Client: The target is a MaoC-like domain-containing protein from Geodermatophilaceae.

Target sequence: MSQPTVFFEDLTVGRVFDLGAITVDRAEMIDFARRYDPQWYHVDPERAAASSWGDVIASGFFTASLCMKLYAENLLDRAAADTSPGMDELRWLAAVYGGDTLSLELTVEDAQPSSRSPELGTVSLRWVLSRDDVPVLRMRGRGWFRRREQLPD

Starting nanobody, numbered sequentially: QVQLQESGGGLVQPGGSLRLSCSASGSISSIHKLGWYRQALGKQRELVANIIDSRRTYYIDSVKGRFTISRDNAKNMVYLQMNSLKPEDTAVYFCNAIRLYNGLGPIADDYWGQGTQVTVSS

The predicted pose of the binder on its target:
Amino acid sequence: MSQPTVFFEDLTVGRVFDLGAITVDRAEMIDFARRYDPQWYHVDPERAAASSWGDVIASGFFTASLCMKLYAENLLDRAAADTSPGMDELRWLAAVYGGDTLSLELTVEDAQPSSRSPELGTVSLRWVLSRDDVPVLRMRGRGWFRRREQLPD
Amino acid sequence: QVQLQESGGGLVQPGGSLRLSCSASGSISSIHKLGWYRQALGKQRELVANIIDSRRTYYIDSVKGRFTISRDNAKNMVYLQMNSLKPEDTAVYFCNAIRLYNGLGPIADDYWGQGTQVTVSS
Repeated sequence: MSQPTVFFEDLTVGRVFDLGAITVDRAEMIDFARRYDPQWYHVDPERAAASSWGDVIASGFFTASLCMKLYAENLLDRAAADTSPGMDELRWLAAVYGGDTLSLELTVEDAQPSSRSPELGTVSLRWVLSRDDVPVLRMRGRGWFRRREQLPD
Repeated sequence: QVQLQESGGGLVQPGGSLRLSCSASGSISSIHKLGWYRQALGKQRELVANIIDSRRTYYIDSVKGRFTISRDNAKNMVYLQMNSLKPEDTAVYFCNAIRLYNGLGPIADDYWGQGTQVTVSS
């Protein structure tokens, strides 16, 4: 397999990544909700059409999964990434519809070498997923990334 | 506040056409959903058509293929083109606009016009 091209040292505070875009497939969106978030406004098009939303809207967790997909495919696949301790913030900021094109921007908010694991650094990240430059989702979390060179003992 | 005013209603023979217009007192570019509802005498108000984000449209089955909703953001207008009209289309037609709080909902500002009469008589 190819070697990583992104290490802890490349994730400098303030750096911004354009992690591409995805168009929401309406059928996939509804299928996800039928399985994992079967609320009427996600799965019942006729009832949703009469609502203030006007059509079915994506489960917030489906939207978060699309954000993770773009992150995984367009950064993590080429990064020396380890696991993550989780997310510190997840916010849904606007309703998402089938046919929406969502763009992901990732910002490095903090980067600290790990004193416990000299081969790793802890990077604090902010994901913003947007439709037409209007945010629909924001996440903040931390990831562990390997250093290109470990600190001396 | 957004104020809505309908026009273009009237009397028409079956098979005829009408174009309803709805003017808004402010920019509709920030309005999430624009729609047309109708209420026949003695019946509940029902959705006819809506348009979301200037491109996603919905029509109830009884009007599909005959009615077309559109919007003109530059003129702050919403239209309902009604073709092949039938007596059962007779109703008061209302323009509706929904602005979602922060784009998310379910909290929303809900604006209605006063209505325009459409009468289809044989």

Consultant: All structures and outcomes here are computed, from predicted complexes assessed at their interface, rather than measured.

Client: What happens in the first round, with K33R, G103P and P106I in the binder?

Consultant: Predicted binding is greatly reduced, and the complex has no reliable model. In the starting design, K33 in CDR1 hydrogen-bonds to the backbone of target A49 and S51. In CDR3, G103 pairs its backbone with target A95, and P106 rests on target W53. Arginine keeps lysine's charge, but its broader tip may fit poorly, though this round cannot separate the changes.

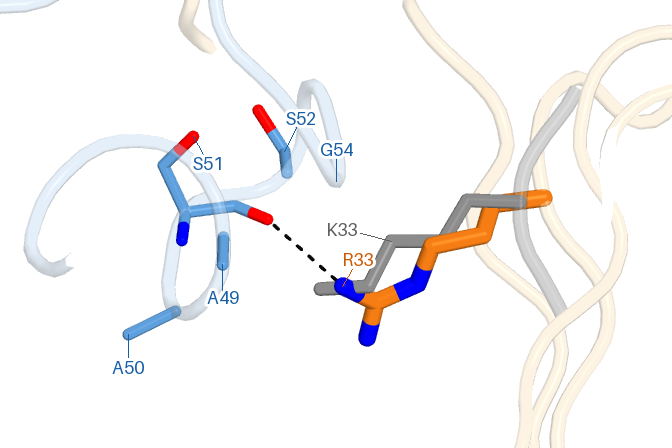
K33R near target A49, S51 and G54, with the old side chain gray, the new one orange and target residues blue. Dashes in these pictures mark polar contacts in a single prediction; the description keeps to bonds found in a majority of the models.

Client: And K33R and P106I with Y58F?

Consultant: Computed binding again goes far down, leaving the nanobody's position uncertain. Y58 in CDR2 lies against target A49, and phenylalanine removes only its hydroxyl. Suspicion falls on the two shared changes, but neither is isolated.

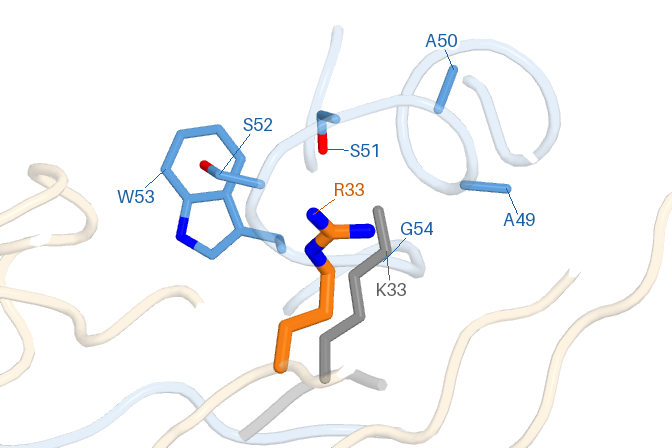
K33R beside target A49 to G54.

Client: What about H32F, I52L and L100P?

Consultant: The modelled interaction gets much weaker, with no trustworthy arrangement. H32 in CDR1 nestles against target W53 and Y97, hydrogen-bonding to Y97 and to the W53 backbone. Phenylalanine's ring can make neither bond. Leucine also reshapes I52, which meets target G54, D55 and Y97, while proline constrains CDR3 where L100 touches target S52.

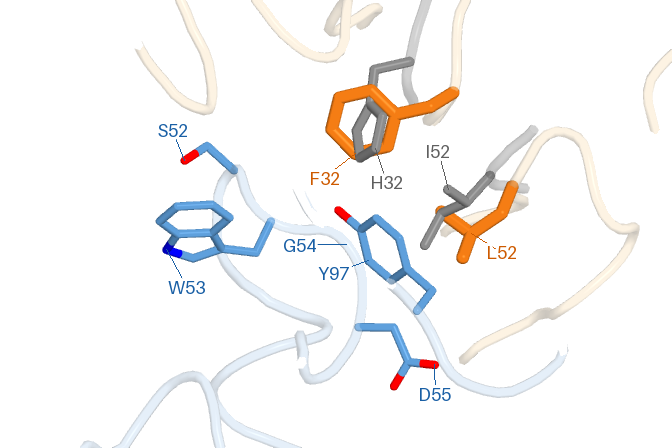
H32F and I52L with target W53, G54, D55 and Y97.

Client: How do N50S, N102M and G105A fare?

Consultant: They are inferior by the score, and the binding geometry is unclear. N50 in CDR2 hydrogen-bonds to the backbone of target A49 and G54, a span serine may be too short to bridge. N102 only grazes target L93 and A94, and G105 target W53, so their contacts explain little.

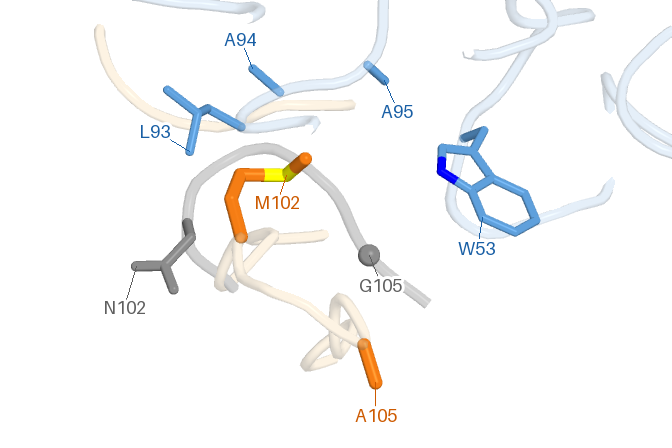
N102M and G105A, overlaid on the earlier design's pose, near target W53, L93 and A94.

Client: Suppose the changes are N50M, I52D and I98D.

Consultant: Predicted binding is sharply reduced, and no dependable complex emerges. Methionine cannot reproduce N50's hydrogen bonds. The aspartates put negative charges where isoleucines sit against the target, I52 by D55 and Y97, and I98 by S52. Burying those charges could be costly, particularly beside the acidic target D55.

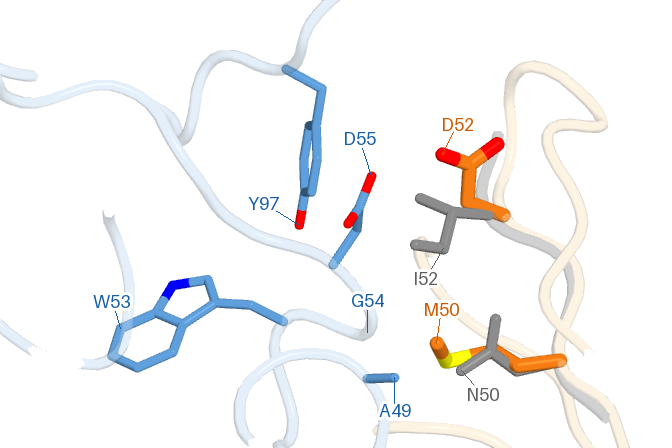
I52D and N50M, overlaid on the earlier design's pose, with target A49, G54, D55 and Y97.

Client: What comes of R55G, Y58F and Y101R?

Consultant: The modelled interaction gets much stronger, and this becomes the working design. F58 keeps the contact with target A49 and adds E46, so a plain aromatic ring appears to suit this helical patch. P106 gains a backbone hydrogen bond to target S52. Position 101 has no lasting target contact before or after.

There are apparent costs. Binder R55 and R56 both lose their salt bridges to target D100, R56 leaves target Y97 and approaches the like-charged target R26, and I52 loses target D55. The contacts do not fully explain so large a gain, and no single change can take the credit.

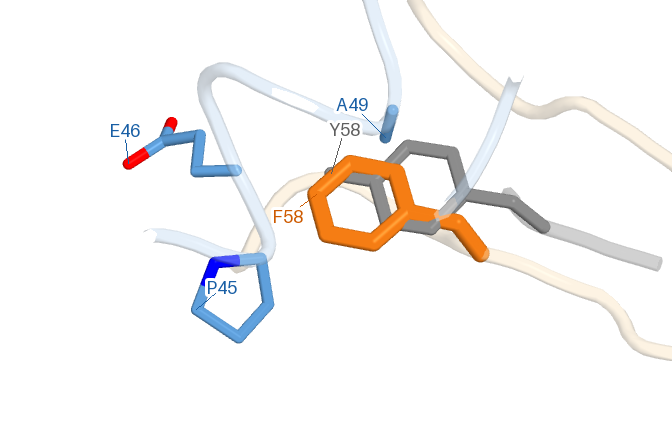
Y58F beside target P45, E46 and A49.

Client: On that design, what do H32L, G103W and L104V do?

Consultant: Computed binding goes down steeply, without a credible placement. Leucine removes H32's hydrogen bonding, and tryptophan adds great bulk where G103 meets target A95. L104 lies across target W92, L93 and A94 while its backbone bonds to target W53, and the shorter valine may cover that patch less well.

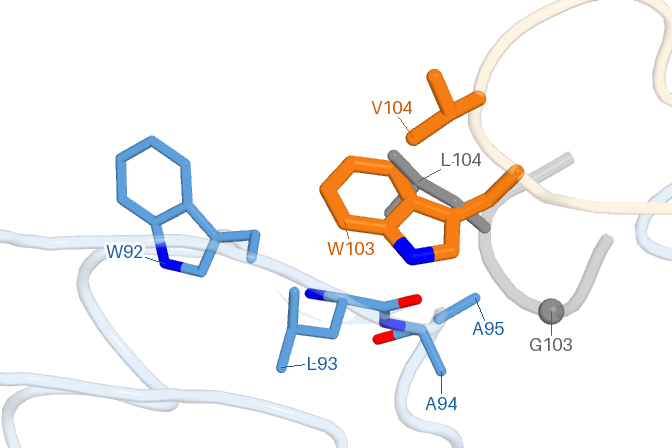
G103W and L104V, overlaid on the earlier design's pose, with target W92 to A95.

Client: And G103Q, L104Y and P106V?

Consultant: Predicted binding is essentially unchanged, so the working design stays. Q103 retains the backbone bond to target A95, adds a hydrogen bond to the target L93 backbone and leans on target A94. Y104 keeps its backbone bond to target W53 and its contact with L93, but gives up W92 and A94.

V106 still touches target W53, while the backbone bond to target S52 passes from position 106 to G105. H32 no longer rests against W53. Gains and losses seem to cancel, and position 103 evidently need not be glycine.

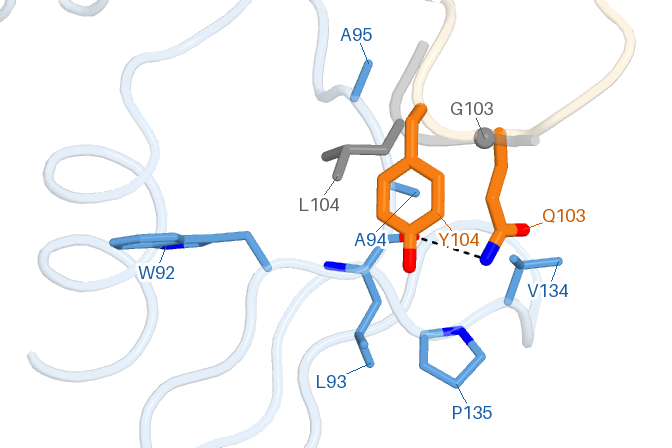
L104Y and G103Q with target W92 to A95, V134 and P135.

Client: How about I52E, F58I and G105P?

Consultant: That variant is far inferior by the score, and its docking is unresolved. Glutamate brings charge to I52's contact with target G54 and Y97, echoing the earlier aspartate. Isoleucine removes the flat ring lying on target E46 and A49, and proline may restrict a bend at G105. Any of these could contribute.

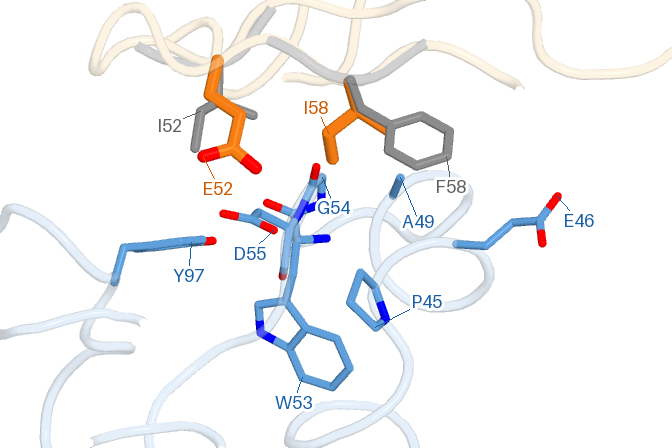
I52E and F58I, overlaid on the earlier design's pose, near target E46, A49, G54 and Y97.

Client: What follows from H32L, K33M and F58H?

Consultant: The modelled interaction gets far weaker, and the new contacts cannot be read reliably. Both CDR1 side chains lose their hydrogen-bonding groups, plausibly leaving target Y97 and the backbone of A49, S51 and W53 without those partners. Histidine also makes the ring at 58 smaller and more polar.

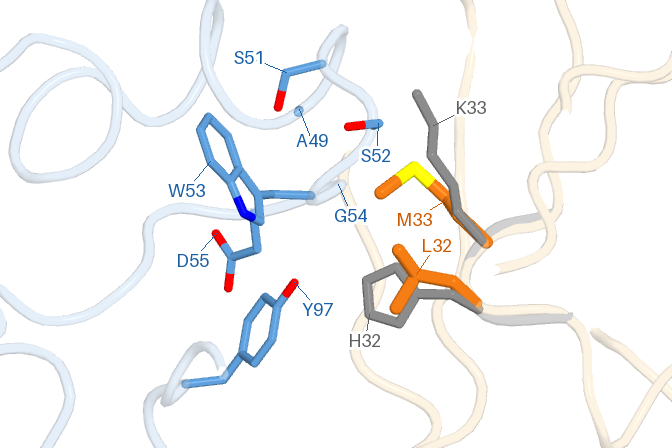
H32L and K33M, overlaid on the earlier design's pose, with target A49, S51, W53 and Y97.

Client: Take F58I, L100K and L104F.

Consultant: Predicted binding is heavily reduced, with no convincing fit. The ring at 58 is lost again, and lysine puts a charge where L100 meets target S52. Phenylalanine enlarges L104 against target W92 to A94, but tyrosine was accommodated there in another combination, so bulk alone is a poor explanation.

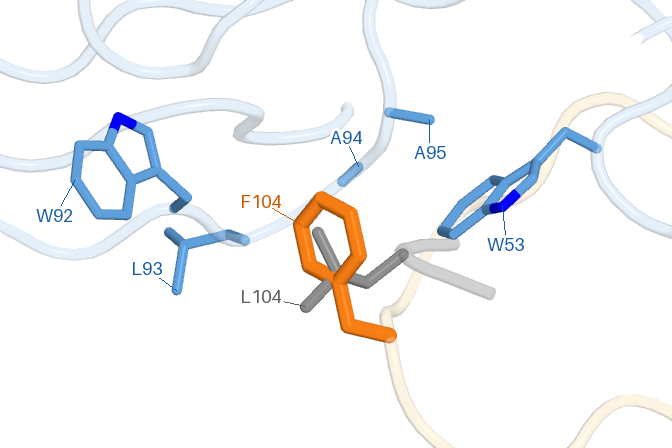
L104F with target W53 and W92 to A95.

Client: What about N102D, G103P and P106I?

Consultant: Computed binding goes up, making this the working design. P103 preserves the backbone bond to target A95 and adds contact with A94, and its ring may steady the loop. Position 102 has no persistent target contact either way. I106 gives up proline's contacts with target S52 and W53, while K33 loses target G54 and L104 loses target W92, so the contacts only partly explain the gain.

G103P and P106I also appeared in the first round. Their showing here points toward K33R as the trouble then, although the surrounding sequence differs.

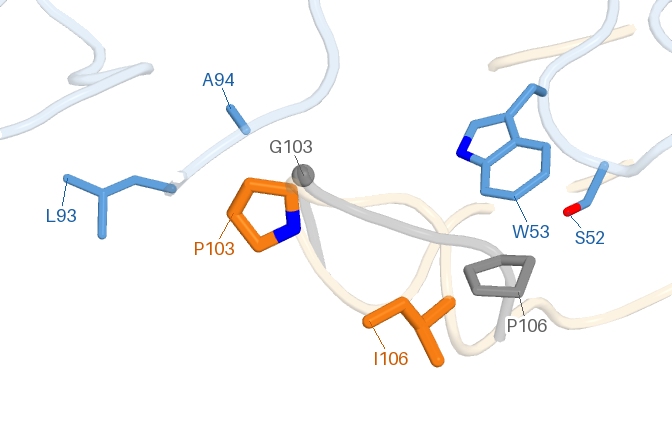
G103P and P106I near target S52, W53, L93 and A94.

Client: From there, what do N50R, L100K and A108G give?

Consultant: A design much inferior by the score, whose orientation on the target is doubtful. Arginine may be too long for the site where N50 links the backbone of target A49 and G54. Lysine again replaces the leucine at target S52, a residue that binder A108 only brushes.

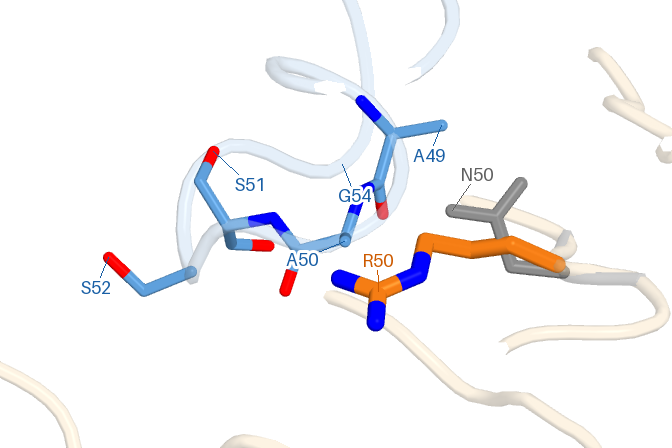
N50R, overlaid on the earlier design's pose, with target A49 to S52 and G54.

Client: And R56V, I98Y and P103D?

Consultant: Computed binding goes down a long way, and no firm model results. In the working design, R56 lies against target R26 despite their like charges and forms a salt bridge with target D55. Valine removes that bridge along with any repulsion. Tyrosine may crowd I98's place at target S52, and aspartate trades the proline ring at target A94 for a charge.

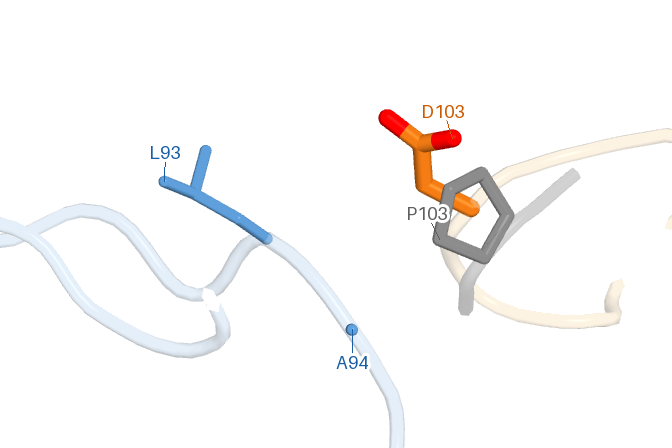
P103D, overlaid on the earlier design's pose, beside target L93 and A94.

Client: What happens with K33T, L104M and G105L?

Consultant: The modelled interaction gets much weaker. In the working design K33 hydrogen-bonds to the backbone of target A49, A50 and S51, whereas the short T33 merely skims target S52 to G54. M104 keeps target L93 and A94 and regains W92, but loses the backbone bond to W53. L105, like the glycine, hardly meets the target.

Elsewhere, L100 gains target W53, and I106 reaches target W40 and forms a backbone bond to S52. These additions apparently cannot make up for the lost hydrogen bonds.

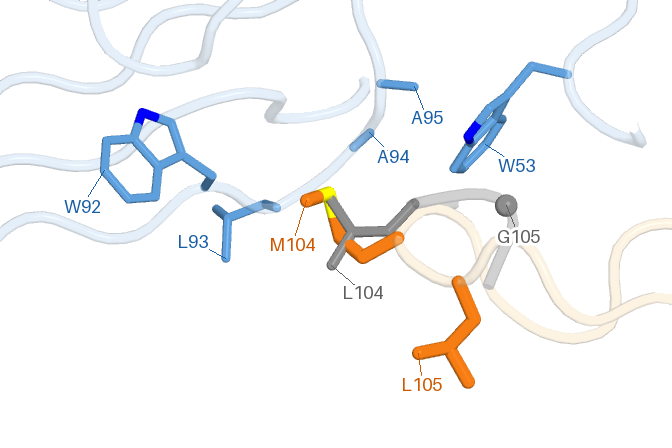
L104M and G105L with target W53 and W92 to A95.

Client: Which design is best overall?

Consultant: The one carrying R55G, Y58F, Y101R, N102D, G103P and P106I. Its predicted binding is greatly improved over the start, and its interface is modelled with confidence.

Final sequence: QVQLQESGGGLVQPGGSLRLSCSASGSISSIHKLGWYRQALGKQRELVANIIDSGRTFYIDSVKGRFTISRDNAKNMVYLQMNSLKPEDTAVYFCNAIRLRDPLGIIADDYWGQGTQVTVSS

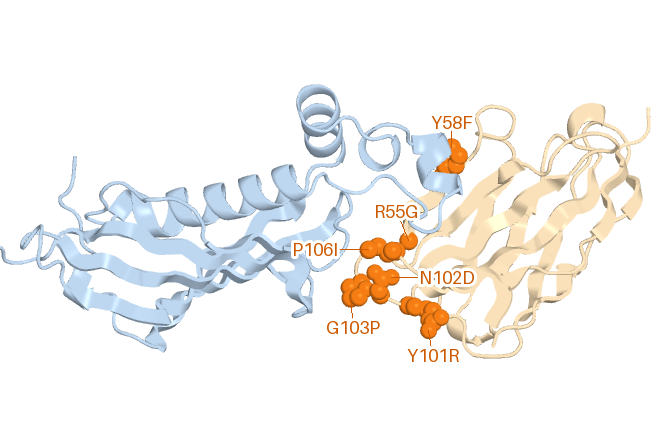
The final complex, with the target pale blue, the binder pale orange and side chains that differ from the start as orange spheres.

Client: So what does this target want from a binder?

Consultant: The predictions favor hydrogen bonds to the target's exposed backbone from A49 to G54. Binder H32, K33 and N50 supply these, along with framework Y37 and the backbone of L104. Every variant replacing one of the first three fares worse, though always alongside other changes.

Around that polar core, they favor nonpolar side chains: F58 on target E46 and A49, L47 on A49 and A50, I52 on G54 and Y97, and I98 and L100 on S52. At the CDR3 tip, P103 and L104 cover target L93 and A94, with a backbone bond from position 103 to A95. Binder R56 pairs with target D55, while the salt bridges to target D100 appear dispensable.

The combinations tried argue against charges at binder positions 52, 98 and 100, losing the phenyl ring at 58, and trading the central hydrogen bonds for extra nonpolar contact.